**Sequence changes in a nanobody against a MIP18 family-like domain-containing protein**

The target was a bacterial MIP18 family-like domain-containing protein, and the binder was a nanobody; residues are numbered sequentially along each chain.

Target sequence: MNIKEKIIEEIRKIYDPELPVNIYELGLIYDIQVEEKKAKIKMTLTTPNCPVAESLPKEVKDGAMQVEEIEDVDLELVWDPPWTKDMMSEAAKLELNL

Starting nanobody sequence: QVQLQESGGGLVQPGGSLRLSCAASGSVSRIKWMGWYRQDPGKGRELVALIWSEGRLLYAGSVKGRFTISRDNAKNTVYLEMSSLKPEDTAVYYCNAAVALSGYRYEPFWGQGTQVTVSS

In silico complex, binder last:
């Protein structure tokens, strides 16, 4: 597995507090860039008023830091484009019958 | 580590009833939710019903009013009471449990599956 894939696998362990869907399959990760030992991650939340707006990005950052090859993570919480249900993976949509 | 053992599947006529059981063993104190998914051959798994450790329930729209999930905390067992069964309920039913690792991190576990067939 390459470094980006290792980061994705850590993120797949992080779940939405209300749904039985990990945040990668939910479509909350907009971009992952890896250069040398640093990861840059862009992510969003399902709403701007999400009560986990501080804690969930921290979980993503801490998860990416679990990857041995990574020494630093720059996490950016973005709101554009806004998240929609269509951003969920096809598997997640089927699982939840959406 | 959690191990899930399912039972109760079988053949039943349309309109009939069936009860599925799923017993959890191992590191059961950290289970956040348990429940049932089902799968037709060649399709992805579909949520049926879940029960969270705090008692919250979630049902798929297609089974609301016909299926009931419940939990026996002493036995770490969840049950799915299925009634008014239809041919479209035919599937392999998988028990699912999610075990807390930390914060919002969970690891899912799955049973081996039990066949439910609704046919005349």
């Amino acid at each position: 597995m390459n470094i980006k894939e290792k980061i994705i696998e850590e993120i797949r362990k992080i779940y939405d507090p209300e749904l039985p869907v990990n945040i990668y399959e939910l479509g909350l990760i907009y971009d992952i860039q890896v250069e040398e030992k640093k990861a840059k991650i862009k992510m969003t939340l399902t709403t701007p008023n999400c009560p986990v707006a501080e804690s969930l990005p921290k979980e993503v950052k801490d998860g990416a830091m679990q990857v041995e090859e990574i020494e630093d993570v720059d996490l950016e919480l973005v709101w554009d484009p806004p998240w929609t249900k269509d951003m969920m993976s096809e598997a997640a949509k089927l699982e939840l019958n959406l | 580590q959690v191990q899930l053992q399912e039972s109760g599947g079988g053949l039943v006529q349309p309109g009939g009833s069936l009860r599925l059981s799923c017993a959890a063993s191992g590191s059961v104190s950290r289970i956040k939710w348990m429940g049932w998914y089902r799968q037709d051959p060649g399709k992805g798994r579909e949520l049926v019903a879940l029960i969270w450790s705090e008692g919250r329930l979630l049902y798929a729209g297609s089974v609301k009013g016909r299926f009931t999930i419940s939990r026996d905390n002493a036995k770490n067992t969840v049950y799915l009471e299925m009634s008014s069964l239809k041919p479209e309920d035919t599937a392999v039913y998988y028990c699912n449990a999610a075990v807390a690792l930390s914060g919002y991190r969970y690891e899912p576990f799955w049973g081996q599956g039990t066949q439910v067939t609704v046919s005349s």

Every structure and every outcome below is computed, not measured: the effects on binding were predicted by assessing modelled interfaces.

Design 1. Under S102L, a mutation in CDR3 of the binder, binding to the target was predicted to be far worse. In the parent sequence, here the starting nanobody, S102 made only marginal contact with target residue E59. With leucine in its place, the modelled complex no longer settled into a reliable arrangement, so no new contacts can be described. A plausible reason is that a bulky, greasy side chain is poorly suited to a site beside a charged glutamate, where a small side chain had sat without difficulty. The parent sequence was kept.

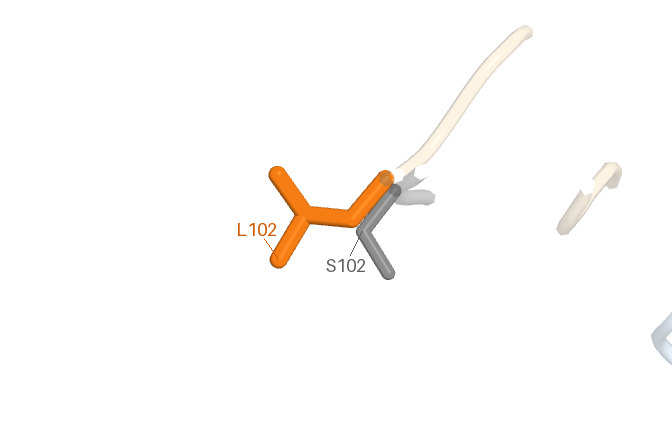
Close-up of S102L, with the old side chain in gray and the new one in orange; target residues are blue in such views, but none is close enough to be drawn here. The close-ups each come from a single predicted structure, whose polar contacts are dashed; the text goes by what most predictions agree on, which may be fewer bonds.

Design 2. The predicted effect of L101F and Y104N, both in CDR3, on target engagement was neutral, about the same as for the parent sequence. L101 had no lasting contact with the target, whereas F101 lay against target residue K13. Y104 had been far busier: its side chain nestled among target residues P17, V52, S55, L56 and E59 and hydrogen-bonded to S55, while its backbone bonded to the backbone of Y15. N104 kept the backbone bond but touched only L56 with its side chain. Elsewhere, binder residue L47 came to rest on target residue L96, and the side chain of R105 gained a hydrogen bond to the backbone of E59 while moving off K13. The new contacts may have offset those lost at position 104, but the two mutations were not tested apart. With no predicted gain, the parent sequence was retained.

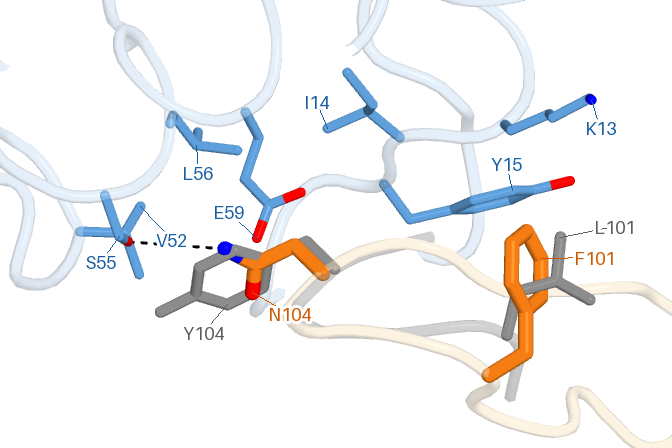
Close-up of L101F and Y104N, drawn with target residues K13, I14, Y15, V52, S55, L56 and E59.

Design 3. Relative to the parent sequence, R56L in CDR2 and Y106N in CDR3 made the nanobody a far poorer predicted binder of the target. The side chain of R56 had formed a hydrogen bond to the backbone of target residue E18. Y106 had paired with K13 through its backbone and rested its ring on Y15. Neither replacement could be placed dependably in the modelled complex. Leucine cannot form the hydrogen bond that R56 made, which may have contributed, but the share owed to each mutation is unknown. The parent sequence remained the starting nanobody.

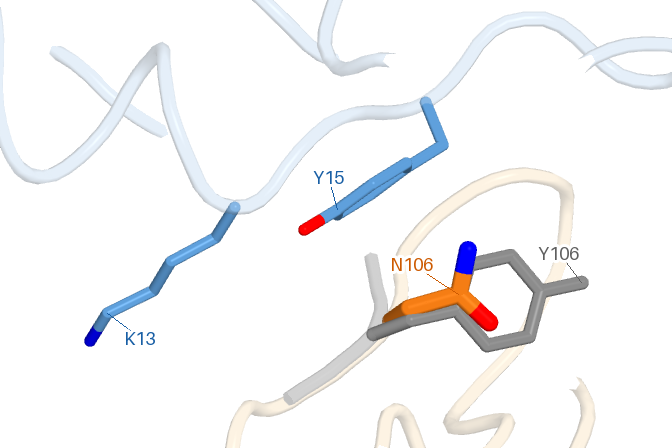
Close-up of Y106N, drawn with target residues K13 and Y15.

Design 4. With L50W in CDR2 and L101D in CDR3 in place, binding to the target was predicted to be much weaker than for the parent sequence. L50 had sat against target residue P20, and L101 had no steady partner on the target. The model gave no trustworthy placement for either new side chain. Tryptophan is much larger than leucine and may have been too big for the space facing P20. The aspartate could equally have been responsible, since the two mutations were made together. The parent sequence was again unchanged.

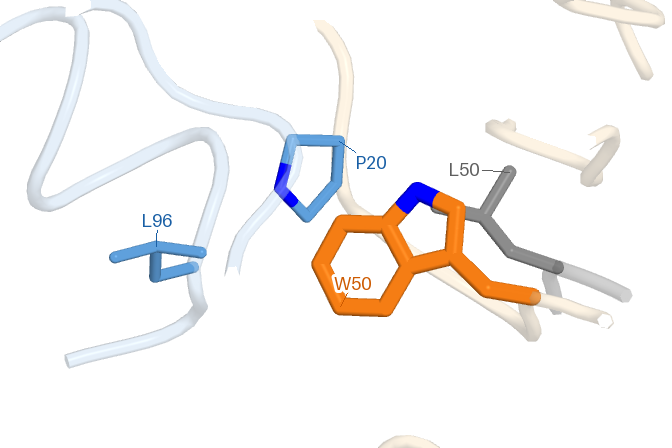
Close-up of L50W, drawn with target residues P20 and L96.

Design 5. Summed up in a word, the predicted effect of L58R in CDR2 with Y104D in CDR3 was "worse", and by a large margin. L58 had only grazed target residue P20. Y104 was the more deeply engaged residue, surrounded by P17, V52, S55, L56 and E59, with a side-chain hydrogen bond to S55 and a backbone pairing with Y15. The modelled interface lost its definition when both were replaced. One likely contributor is charge, because D104 would bring a negative side chain close to the negative E59. The effect of L58R cannot be separated from it. The parent sequence stood.

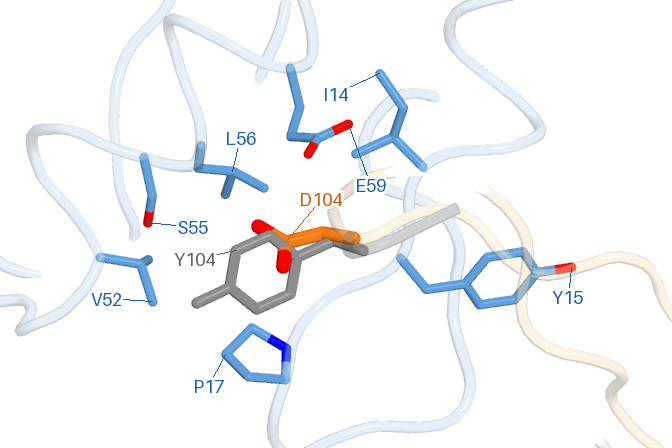
Close-up of Y104D, laid onto the earlier design's pose, with target residues I14, Y15, P17, V52, S55, L56 and E59.

Design 6. With W52Y in CDR2 and S102G in CDR3 in place, binding was predicted to rise. W52 had lain on target residue P20; Y52 made only light contact with E18, L19 and P20. At position 102, the slight contact between serine and E59 disappeared with glycine. The one clear gain was at a neighboring binder residue, L58, which now sat firmly against P20. The smaller tyrosine may have left room for L58 to do so, although the contribution of S102G was not isolated. Both mutations were carried forward, and this design became the new parent sequence.

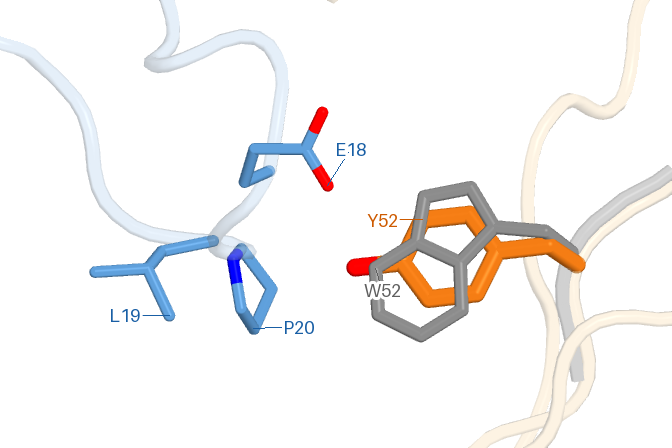
Close-up of W52Y, drawn with target residues E18, L19 and P20.

Design 7. Under R105Y and Y106Q, adjacent mutations in CDR3, binding to the target was predicted to be far worse. In the parent sequence, R105 formed a salt bridge with target residue E10 and lay along K13, despite sharing its positive charge. Y106 paired with K13 through its backbone and covered Y15 with its side chain. After the double mutation, neither position had a dependable place in the model. Tyrosine has no positive charge with which to hold E10, a likely part of the loss, but the effect of Y106Q cannot be told apart. The parent sequence was kept.

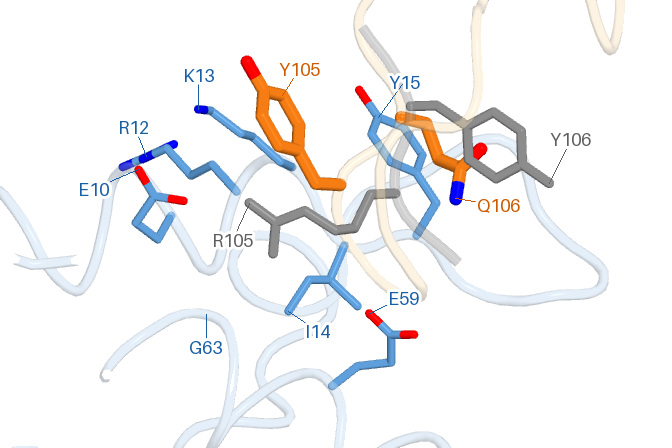
Close-up of R105Y and Y106Q, laid onto the earlier design's pose, with target residues E10, R12, K13, I14, Y15, E59 and G63.

Design 8. The predicted effect of Y106R, a single mutation in CDR3, on target engagement was a large improvement over the parent sequence. The contacts at the mutated position hardly changed: R106 kept the backbone pairing with target residue K13, and its side chain still lay against Y15. The arginine is evidently long enough to cover Y15 without an aromatic ring. The only listed gain was at a distance, where the side chain of binder residue Y52 formed a hydrogen bond to the backbone of E18. These contacts do not fully account for so large a gain. Y106R was carried forward, joining W52Y and S102G in the parent sequence.

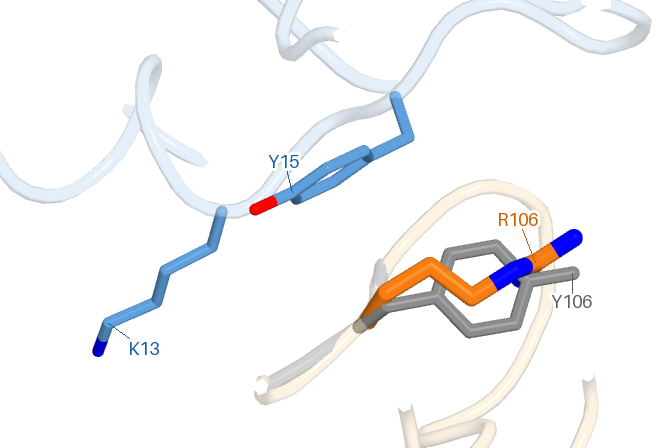
Close-up of Y106R, drawn with target residues K13 and Y15.

Design 9. Relative to the parent sequence, W33R in CDR1 made the nanobody a far poorer predicted binder of the target. W33 had spread across target residues Y15 and P20, joining two parts of the same loop region. With arginine there, the model no longer held the nanobody in a convincing position. The probable cause is the loss of the broad, nonpolar aromatic surface that had covered both residues. As this was a single mutation, the predicted loss can be assigned to position 33. The parent sequence was retained.

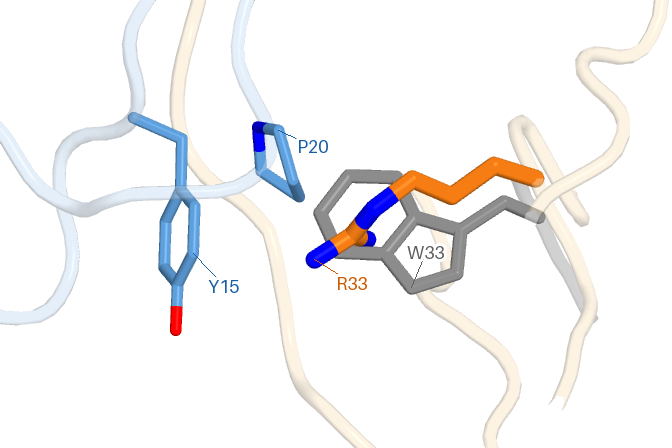
Close-up of W33R, drawn with target residues Y15 and P20.

Design 10. With R106E and P108M in place, both in CDR3, binding to the target was predicted to be much weaker than for the parent sequence. R106 had paired with target residue K13 through its backbone and rested on Y15, while P108 had only brushed Y15. Both replacements were left without a reliable position. The result is not explained by the nearest charge, since a glutamate near K13 might have been expected to help. Nor can the loss be divided between the two mutations. The parent sequence did not change.

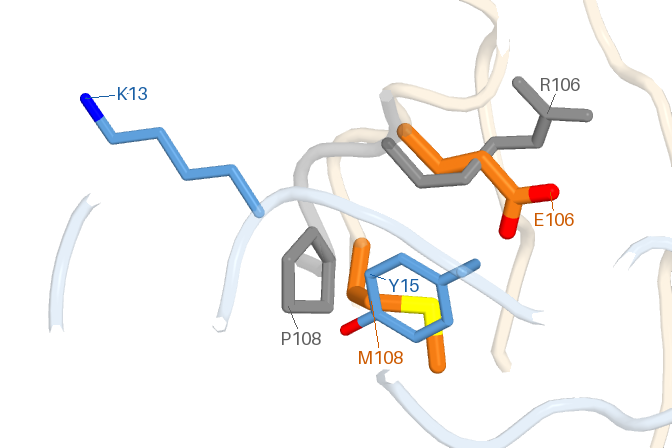
Close-up of R106E and P108M, drawn with target residues K13 and Y15.

Design 11. In a word, the predicted effect of W33M in CDR1 was "worse", again by a large margin. The tryptophan it replaced had covered target residues Y15 and P20. Methionine is also nonpolar, yet the modelled complex lost its definition. This suggests that greasiness alone is not enough at position 33, and that the wide, flat ring system matters. The parent sequence was kept.

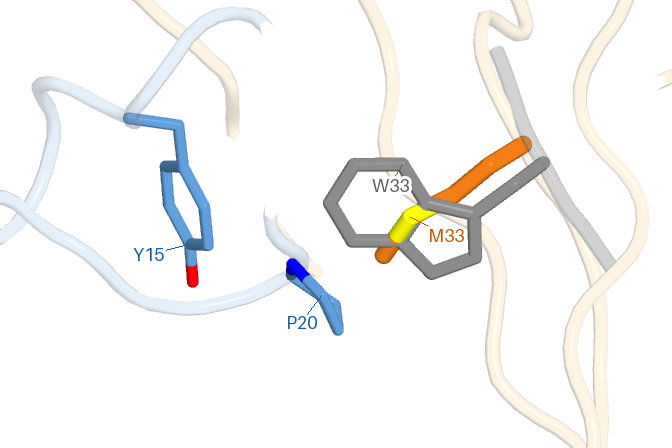
Close-up of W33M, drawn with target residues Y15 and P20.

Design 12. With G102S and G103R in place, neighboring mutations in CDR3, binding was predicted to fall sharply. Both glycines had made slight contact with target residue E59. S102 kept that light touch, and R103 shifted to an equally light one with S55. Other changes looked favorable: binder residue A60 came to rest on target residue N97, and R105 formed a salt bridge with E59 while leaving the neighborhood of K13. The contacts therefore do not explain the predicted loss, and neither mutation can be singled out. The parent sequence remained in place.

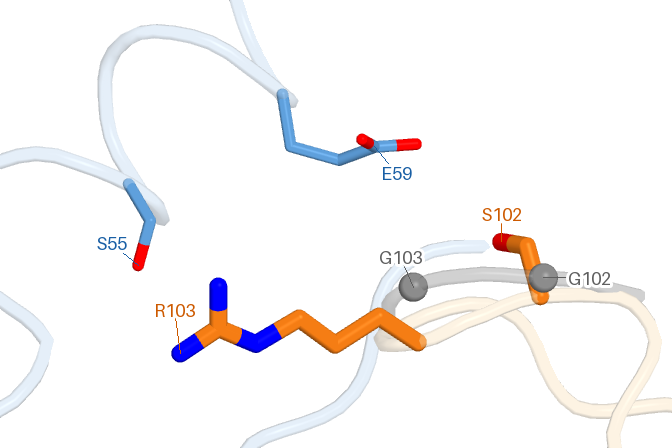
Close-up of G102S and G103R, drawn with target residues S55 and E59.

Design 13. Under R105E, a single mutation in CDR3, binding to the target was predicted to be worse, though not drastically so. R105 had been near target residue K13, a pairing of like charges. E105 lay against K13 and replaced that repulsion with opposite charges, which would seem an advantage. The listed contacts thus do not account for the result. One possibility is that a negative side chain is disfavored by the acidic target residues nearby, E10 and E59. The parent sequence was kept.

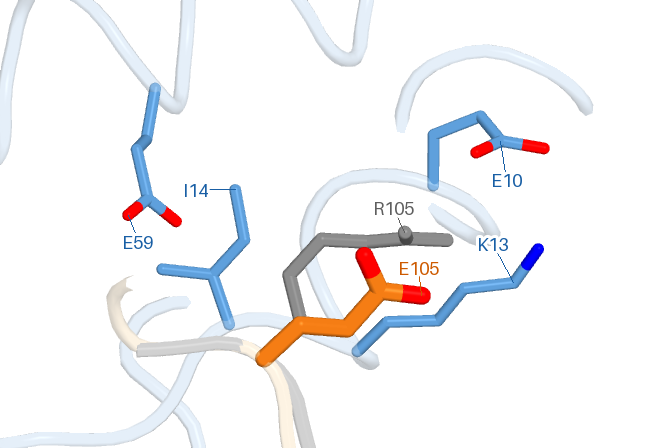
Close-up of R105E, drawn with target residues E10, K13, I14 and E59.

Design 14. The predicted effect of Y52E, in CDR2, on target engagement was a large reduction relative to the parent sequence. The side chain of Y52 had formed a hydrogen bond to the backbone of target residue E18. E52 had no lasting contact with the target at all. A negative side chain facing the negative E18 is likely to be unfavorable, which would fit the loss of contact. The parent sequence was unchanged.

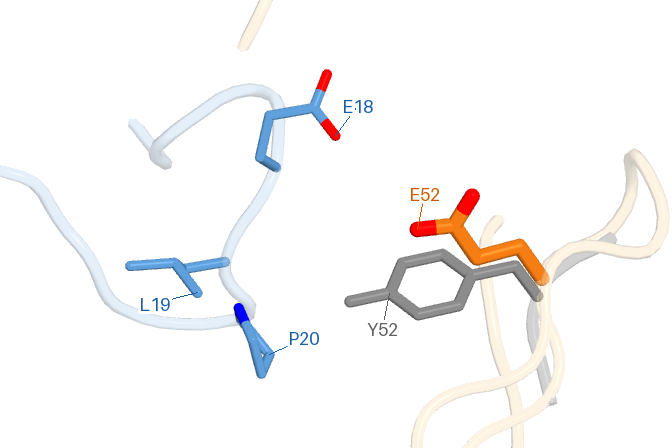
Close-up of Y52E, drawn with target residues E18, L19 and P20.

Design 15. Relative to the parent sequence, R56L in CDR2 and R105M in CDR3 made the nanobody a far poorer predicted binder of the target. R56 had used its side chain to bond to the backbone of target residue E18, and R105 had been close to K13. Neither new side chain was placed with any certainty. The mutations removed two positive charges from a binder facing E10, E18 and E59, which may have weakened its attraction to the target. Their separate effects remain unknown. The parent sequence was retained.

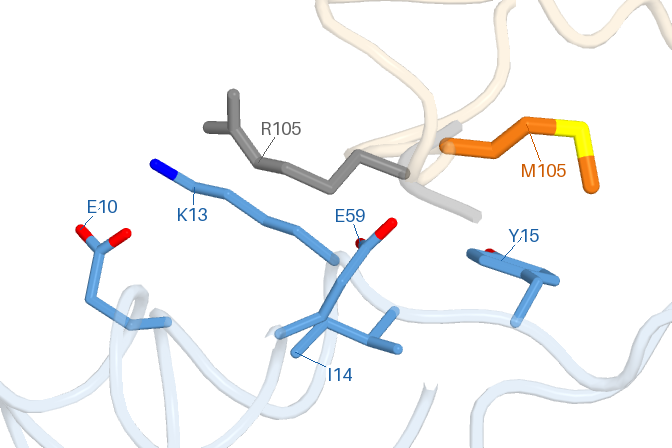
Close-up of R105M, laid onto the earlier design's pose, with target residues E10, K13, I14, Y15 and E59.

Design 16. With R56D and L58A in place, both in CDR2, binding to the target was predicted to be much weaker than for the parent sequence. R56 had held the backbone of target residue E18 through a side-chain hydrogen bond, and L58 had covered P20. D56 and A58 made no steady contact with the target. Alanine is probably too small to reach P20 as leucine did, while aspartate places a negative charge near E18. Either change, or both, could underlie the loss. The parent sequence was kept.

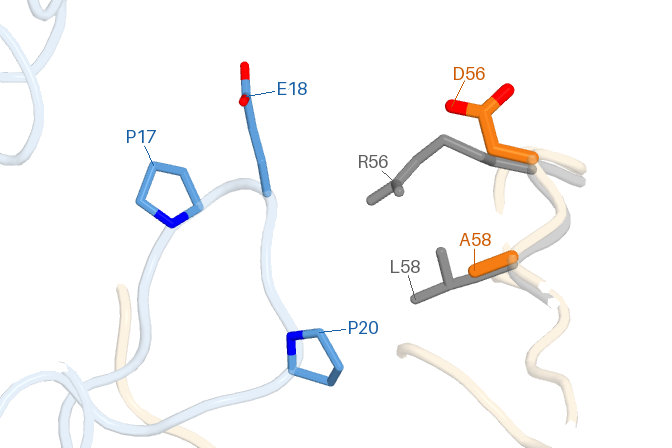
Close-up of R56D and L58A, drawn with target residues P17, E18 and P20.

The best design overall was therefore the one carrying W52Y, S102G and Y106R, with a large predicted improvement over the starting nanobody.

Final nanobody sequence: QVQLQESGGGLVQPGGSLRLSCAASGSVSRIKWMGWYRQDPGKGRELVALIYSEGRLLYAGSVKGRFTISRDNAKNTVYLEMSSLKPEDTAVYYCNAAVALGGYRREPFWGQGTQVTVSS

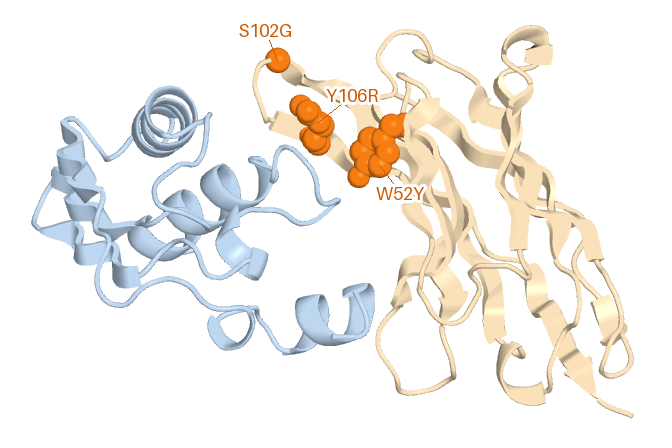
The whole final complex, with the target in pale blue, the binder in pale orange and the side chains that differ from the start shown as orange spheres.

Taken together, the predictions favor a binder that covers the target's Y15–P20 loop with nonpolar and aromatic side chains and places positive charge around it. The clearest requirement is tryptophan at binder position 33, over Y15 and P20: arginine and methionine, each tested alone, were both predicted to be far worse. At position 106, arginine was strongly favored over tyrosine, also in a single comparison. Asparagine, glutamine and glutamate fared badly there, but always alongside a second mutation.

Position 52 suits tyrosine, which can reach the backbone of E18, and glutamate should be avoided. The advantage of tyrosine over tryptophan is less certain, because it was introduced together with S102G. Arginine at position 105 was preferred to glutamate when tested alone; tyrosine and methionine there were tried only in pairs. R56, L50 and L58 appear worth keeping for their contacts with E18 and P20, although every mutation at these positions was also paired.

At position 104, tyrosine makes the most extensive contacts, with P17, V52, S55, L56 and E59. Asparagine was tolerated alongside L101F, whereas aspartate failed alongside L58R, so a negative charge near E59 looks riskier than the loss of the ring. Position 102 should stay small, as leucine alone was strongly disfavored. In general, the predictions advise against adding acidic side chains near E10, E18 and E59, and against judging a mutation by its contacts alone, since some of the largest predicted changes were not explained by them.